Designing a minibinder against a Lysinibacillus thiol:disulfide interchange protein

The starting design is a 63-residue minibinder that lays two helices against a largely helical patch on its target, a TlpA-like thiol:disulfide interchange protein from Lysinibacillus. Every structure and change in binding described here comes from computation, not from experiment.

Target sequence: MIDNNLRFLKRLEPLQIGDFLNNGTVDSISDVKLYEYIDDYLLVFFFSTACSGCLPVIEALKDFIDKRPNANTIVLFDSPTENVEFLKEYYSNKTTVYQMKHRDMEKVFNVSATPSIFLLNSVGQILFTQIGHHGKTFDQIEKLLLSIVSEKEV

Starting binder sequence: SSEEEEMLLKLLEILMMMAAMMAEAEENGEEDSEESRELEEEYRRVAKEAREFLREYRRRESQ

The predicted pose of the binder on its target:
């Protein structure tokens, strides 16, 4: 049984480290859910068209993917199909990009701001989260990913 | 080149700005106006040209 009071409180508060990003549908056509993309981790990015901080994060993600082409990433983008397809090609198809309306980001994932960034562990629990553009975001992400990969290889 | 990468980001910014204008028109109930139809046509043309530029850029980088 889902506790309605608990769900209500979660929808009023921003997601934080230790919370779970919901296993919501990311593509309504194929009915694929977010957790199907998780392996040891997943980096999740929420972008939108009317978003003052999204372009710097979009560019920083490209730099990150170029250096780490096997990084496990997904982008959810509130923009027309043509812009979604442009972004897929901008990333050289090294990341999954799905169209998602901002309203669905709020309703399905409890994400009300863009850009929003999440690093998920193997069970969908948030290890890192950030709203907006910060110059050290990807440095922090890289350190966390190195810790995850190094522990597995041992 | 770095000039081409700056152009790609500028093209994306333009596409996002045009899409934001179209979304605002829809929110205001203006999506059926002549001005909104002209914006949609121009957006599709610019998006097609932007993707052609990006595909050519990708082709040269893979050589």
């Amino acid at each position: 049984m889902i506790d309605n009071n608990l769900r209500f409180l979660k929808r009023l508060e921003p997601l934080q480290i230790g919370d779970f990003l919901n296993n919501g549908t990311v593509d309504s056509i194929s009915d694929v859910k977010l957790y199907e993309y998780i392996d040891d981790y997943l980096l999740v990015f929420f972008f939108s068209t009317a978003c003052s901080g999204c372009l710097p994060v979009i560019e920083a993600l490209k730099d990150f993917i170029d250096k780490r082409p096997n990084a496990n990433t997904i982008v959810l983008f509130d923009s027309p199909t043509e812009n979604v397809e442009f972004l897929k090609e901008y990333y050289s198809n090294k990341t999954t990009v799905y169209q998602m309306k901002h309203r669905d980001m709020e309703k399905v994932f409890n994400v009300s701001a863009t850009p929003s960034i999440f690093l998920l562990n193997s069970v969908g629990q948030i290890l890192f989260t950030q709203i907006g553009h910060h110059g050290k975001t990807f440095d922090q992400i890289e350190k966390l990913l190195l810790s995850i990969v190094s522990e597995k290889e041992v | 080149s770095s000039e081409e990468e700056e152009m790609l980001l500028k093209l994306l910014e333009i596409l996002m700005m045009m899409a934001a204008m179209m979304a605002e028109a829809e929110e205001n109930g203006e999506e059926d106006s002549e001005e909104s139809r002209e914006l949609e046509e121009e957006y599709r043309r610019v998006a097609k040209e932007a993707r052609e530029f990006l595909r050519e850029y990708r082709r040269r980088e893979s050589q």

On the binder's first helix, L12, L15 and M16 cover a hydrophobic surface formed by target L55, I58, F77 and F86, while A19 rests on target P80. On the second helix, Y43 hydrogen bonds to target N83, A50 and L54 lie against target F86, and R51 forms a salt bridge with target E89. This design is the current lead as we begin, and all mutations are made in the binder.

In our computational screen, A19L with L54V is predicted to weaken binding greatly. In the current lead, A19 meets target P80, and L54 meets target F86, E89 and Y90. The candidate has no reliable pose, so we cannot tell whether added bulk at one site or lost bulk at the other is responsible. Neither mutation is kept.

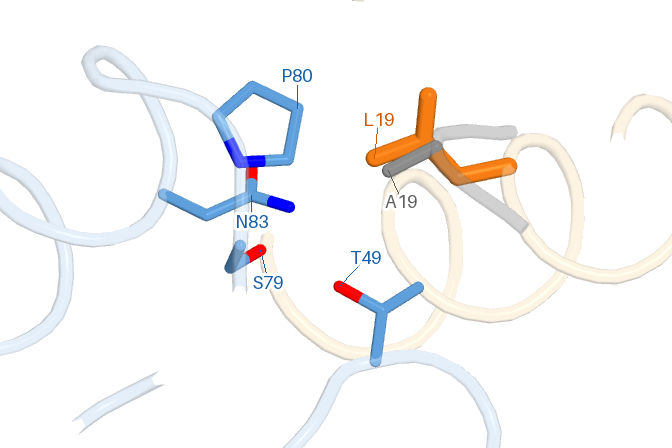
A19L beside target T49, P80 and N83, with the old side chain in gray, the new one in orange and target residues in blue. Dashes in these pictures mark polar contacts in a single prediction; the text follows the consensus of the predictions, so the two can differ.

Carrying L54V and R58A, the next candidate is modelled to associate more readily than the current lead. Valine keeps all three of leucine's partners. R58 hydrogen bonded to target S92 and the backbone of target E89 and Y90, but sat near the likewise positive target K62. Alanine gives up those bonds and simply touches target E89, while binder R51 gains a salt bridge with target E85. Relief of repulsion may help, though the mutations are not separated. This becomes the current lead, which makes A19L the likelier culprit earlier.

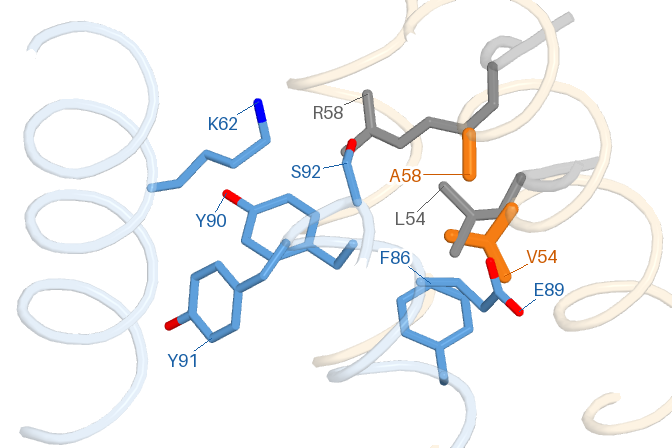
L54V and R58A with target K62, F86, E89, Y90 and S92.

Should A19S and Y57W be made, recognition of the target is expected to stay about the same. Serine keeps the contact with target P80 and adds a hydrogen bond to target N83, as binder L15 loses its backbone bond to that residue. Tryptophan trades tyrosine's hydrogen bond to target K62 for contact with target Y90. The exchanges may roughly cancel, and the current lead stays.

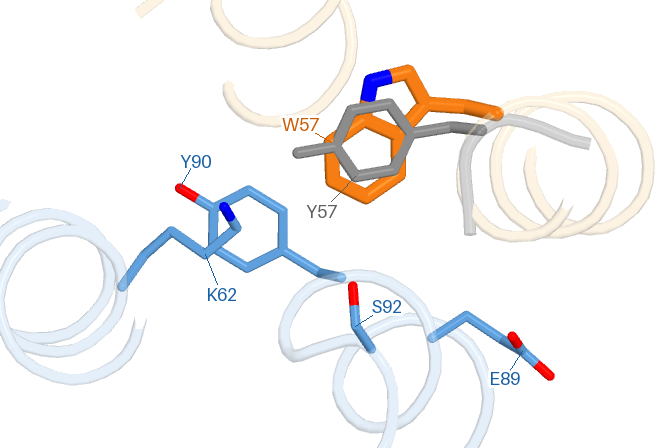
Y57W near target K62 and Y90.

Built from the current lead, the L12M and E61Q candidate is predicted to be neither clearly stronger nor weaker. L12 sits against target L55, I58 and F86. Flexible methionine leaves I58 but also reaches target F77, N83 and L87, while binder M16 loses target L55. Position 61 only grazes target S92 either way. The hydrophobic packing seems rearranged rather than improved, and neither mutation is adopted.

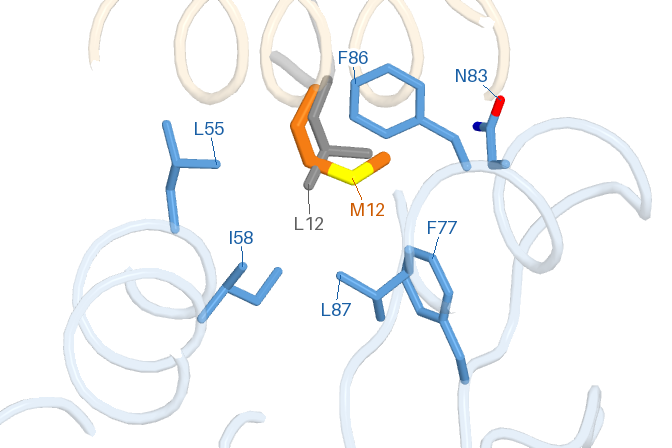
L12M among target L55, I58, F77, F86 and L87.

Our screen predicts that L12E with Y43N weakens binding severely. No dependable pose emerges, but the old contacts suggest why. Glutamate would put a charge against target L55, I58 and F86, where shedding its water is costly. Asparagine is much shorter than the tyrosine that bonds to target N83 and lies against target E82. Either could do harm, and both are dropped.

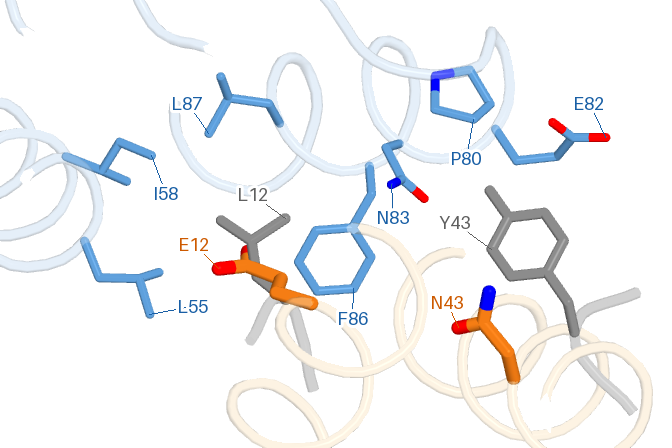
L12E and Y43N laid onto the earlier design's pose, with target L55, I58, E82, N83 and F86.

With E13S, A47H and V54L, the binder is computed to associate far less readily. Positions 13 and 47 still meet target L55 and E82, respectively, but the restored leucine misses target Y90. Binder L8 and L11 lose target F86, and M16 loses target L55. Larger side chains on the second helix may pry the first from its seat, though no single mutation can be blamed. The current lead is unchanged.

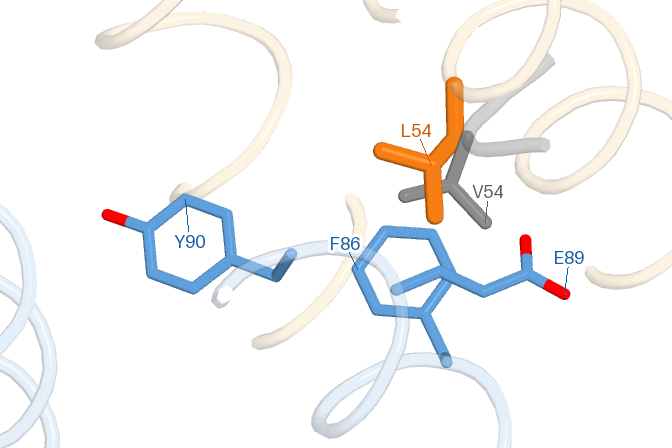
V54L with target F86, E89 and Y90.

If A19S, R51L and R60K are made, recognition is predicted to improve. Serine again bonds to target N83 in place of binder L15's backbone. R51 gives up its salt bridge with target E85, and leucine instead nestles against target E82, E85 and F86. Position 60 has no lasting contact before or after. Extra nonpolar cover for F86 plausibly outweighs an exposed ion pair, but no candidate isolates that change. All three mutations enter the current lead.

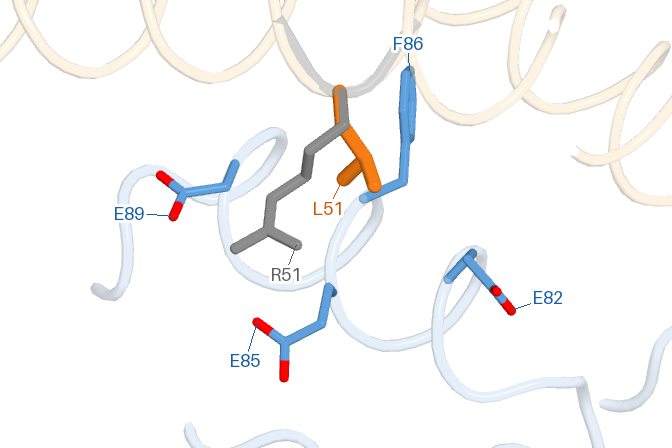
R51L with target E82, E85, F86 and E89.

Derived from this new lead, the E13Q, M16Q and A47F candidate is predicted to be a much weaker binder. It has no trustworthy pose. Glutamine would place a polar amide where M16 lies against target T49, L55 and F77, and phenylalanine may crowd target E82, which A47 already touches. The effect of E13Q beside target L55 cannot be separated from these. None is kept.

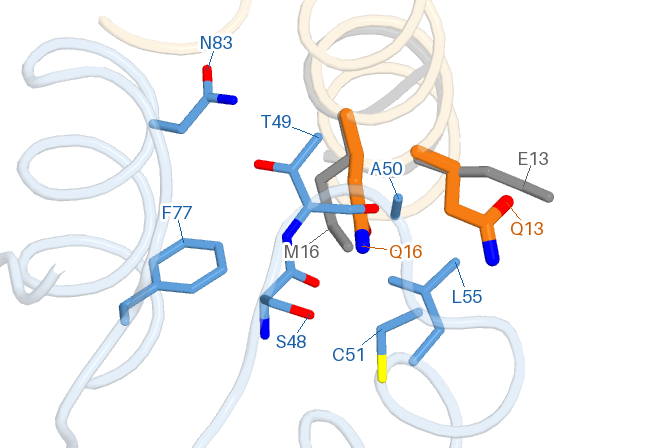
M16Q and E13Q laid onto the earlier design's pose, near target T49, L55 and F77.

In the screen, L12E with E13N is predicted to weaken binding sharply. Both original residues touch target L55, and L12 also meets target I58 and F86. Glutamate at position 12 has now twice accompanied the loss of a credible pose, with different companion mutations, suggesting that this hydrophobic site rejects a charge. The candidate is set aside.

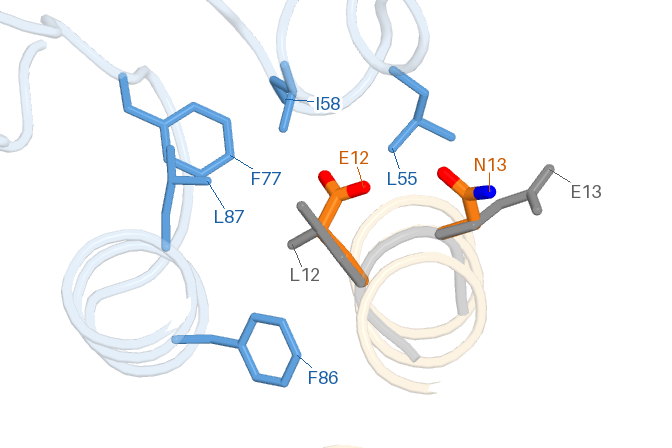
L12E and E13N laid onto the earlier design's pose, near target L55, I58 and F86.

The candidate bearing E42D and Y57F is modelled to associate about as readily as the current lead. Position 42 makes no persistent contact in either form. Phenylalanine lacks the hydroxyl that bonded to target K62 but still leans on that lysine. Together with the tryptophan result, this suggests that the hydrogen bond is dispensable. The current lead stays.

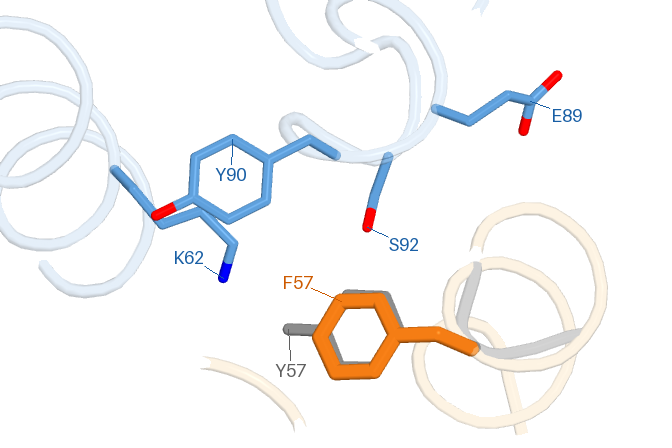
Y57F near target K62, E89 and Y90.

Should L9H, L15V and S19Y be made, recognition is expected to deteriorate greatly. Histidine retains target E59 and Y90 and adds a hydrogen bond to the latter. However, valine leaves target F86 for N83, and tyrosine gives up serine's bond to target N83 while reaching target T49. Binder L8 loses target F86, M16 loses target F77, and E5 loses its salt bridge with target K62. The first helix appears to have shifted, and the mutations are discarded.

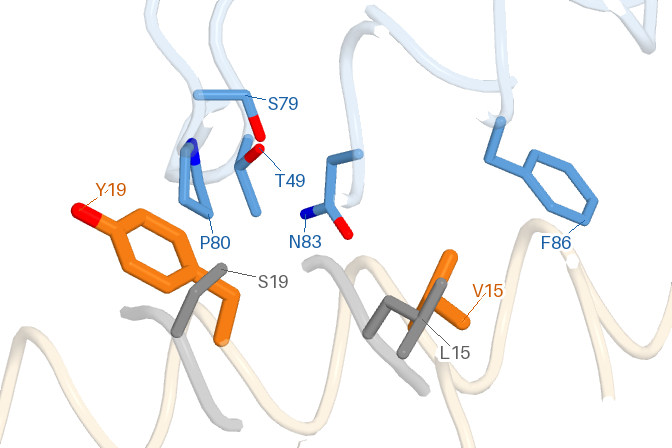
S19Y and L15V with target T49, P80, N83 and F86.

Made from the current lead, the E13G and A20S candidate is predicted to bind about equally well. Glycine reduces the contact with target L55 to a glancing one, while serine brushes target A50 as well as T49, which alanine already grazed. Removing the side chain at position 13 has little apparent cost, so it probably contributes little. Neither mutation is carried forward.

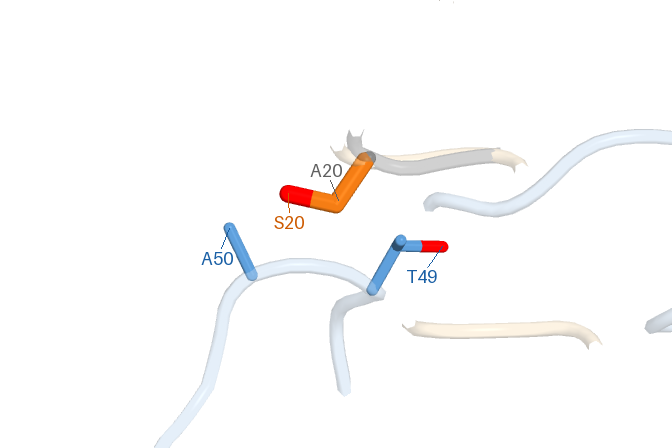
A20S beside target T49 and A50.

Our screen predicts weaker binding for E13R with A58P. Arginine touches target L55 just as glutamate did. Proline loses alanine's contact with target E89, and neighboring binder Y57 lets go of target K62, although binder R55 gains a salt bridge with target E89. Proline cannot donate a backbone hydrogen bond and may distort the end of the helix, but the charge reversal could also contribute. Both are dropped.

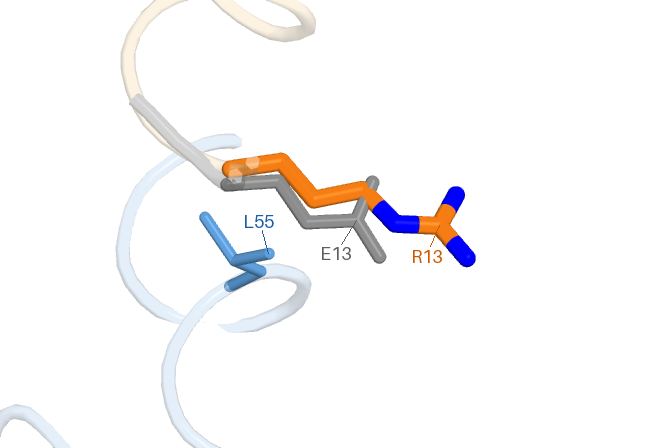
E13R beside target L55.

With L12R and A50E, the binder is computed to associate far less readily than the current lead. No convincing pose is found. Both original side chains are nonpolar and touch target F86, so the pair would press two charges against that ring. The result fits the idea that position 12 disfavors charge of either sign, though A50E might suffice alone. The current lead stays.

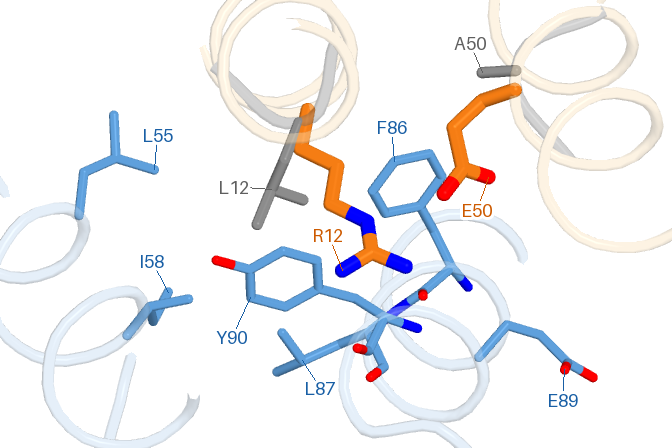
L12R and A50E laid onto the earlier design's pose, with target L55, I58 and F86.

If L9R, L15T and Y43H are made, recognition is predicted to deteriorate markedly. Arginine keeps target E59 but loses target Y90. Threonine leaves target F86 and makes a backbone hydrogen bond to target N83, while histidine preserves tyrosine's bond to N83. Binder L8 also loses target F86, and E5 loses target K62. Polar contacts apparently cannot replace the lost cover on the aromatic rings, and the candidate is not kept.

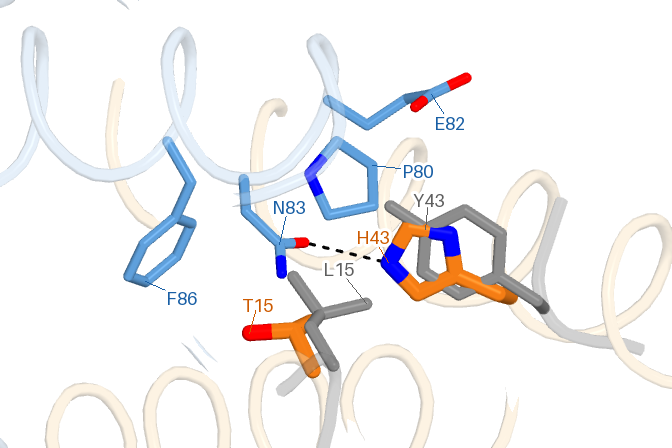
Y43H and L15T with target P80, E82, N83 and F86.

Built on the current lead, the S19I, A20S and Y57Q candidate is the weaker predicted binder. Isoleucine reaches target T49 but cannot keep serine's bond to target N83, and binder M16 loses target F77. Glutamine at position 57 no longer holds target K62, while S20 again only skims target T49 and A50. Since A20S was tolerated earlier, bulk at 19 or the missing ring at 57 is the likelier cause. None is adopted.

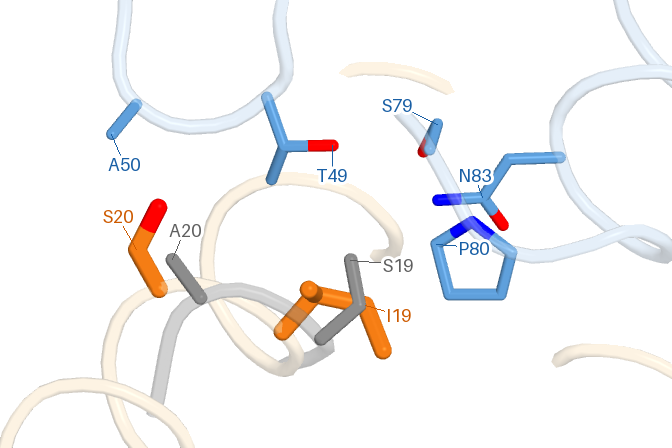
S19I and A20S with target T49, A50, P80 and N83.

In the screen, E5D, L15T and M16N are predicted to weaken binding greatly. Aspartate preserves the salt bridge with target K62 and remains near the like-charged target D66. Threonine again leaves target F86, and asparagine exchanges methionine's packing on target T49, L55 and F77 for a hydrogen bond to target N83. Binder Y57 also loses target K62. Short polar side chains probably leave the hydrophobic patch poorly covered, and the current lead stays.

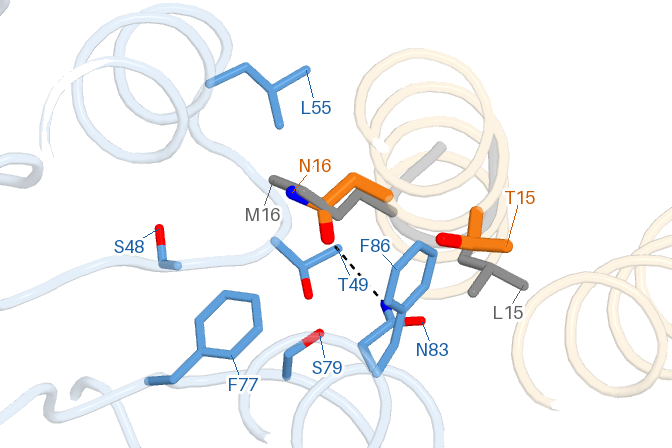
M16N and L15T with target T49, L55, F77, N83 and F86.

Carrying L8P and S19Q, the binder is modelled to associate far less readily. Proline keeps target Y90 but loses target F86, and may kink the first helix. Glutamine reaches target T49 without making serine's bond to target N83. Binder M16 loses target F77, as it did with tyrosine or isoleucine at position 19, hinting that bulk there displaces the helix. Neither mutation is kept.

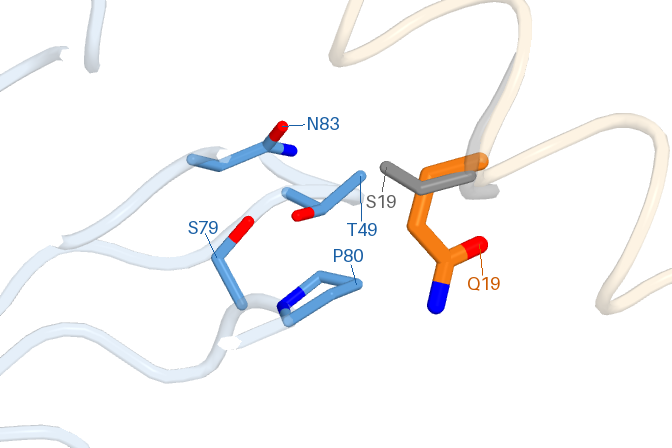
S19Q with target T49, P80 and N83.

The best design overall carries A19S, R51L, L54V, R58A and R60K. It has a confidently modelled interface and is predicted to bind far better than the starting design.

Final binder sequence: SSEEEEMLLKLLEILMMMSAMMAEAEENGEEDSEESRELEEEYRRVAKEALEFVREYARKESQ

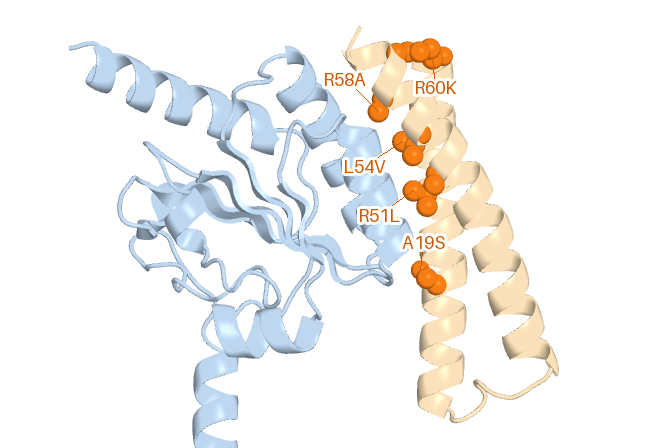
The whole final complex, with the target in pale blue, the binder in pale orange and side chains that differ from the start as orange spheres.

For this target, the predictions favor nonpolar cover centered on target F86 and extending to its L55, I58, F77 and Y90. The binder's first helix supplies this through leucines at 8, 11 and 15, leucine or methionine at 12, and methionine at 16. The second helix adds A50, L51 and V54. Near target P80 and N83, the predictions favor a small residue at binder position 19, with serine and Y43 providing hydrogen bonds. Beside target K62, they favor an aromatic ring at binder position 57 and alanine at 58, while position 13 appears to need no side chain at all.

The predictions argue against charge at binder position 12, polar or shorter replacements at 15 and 16, bulk at 19 or 47, and proline in the contacting helices. Because the mutations came in groups, these preferences are inferences. Their common theme is that an added hydrogen bond or salt bridge does not appear to repay lost packing on the target's hydrophobic patch.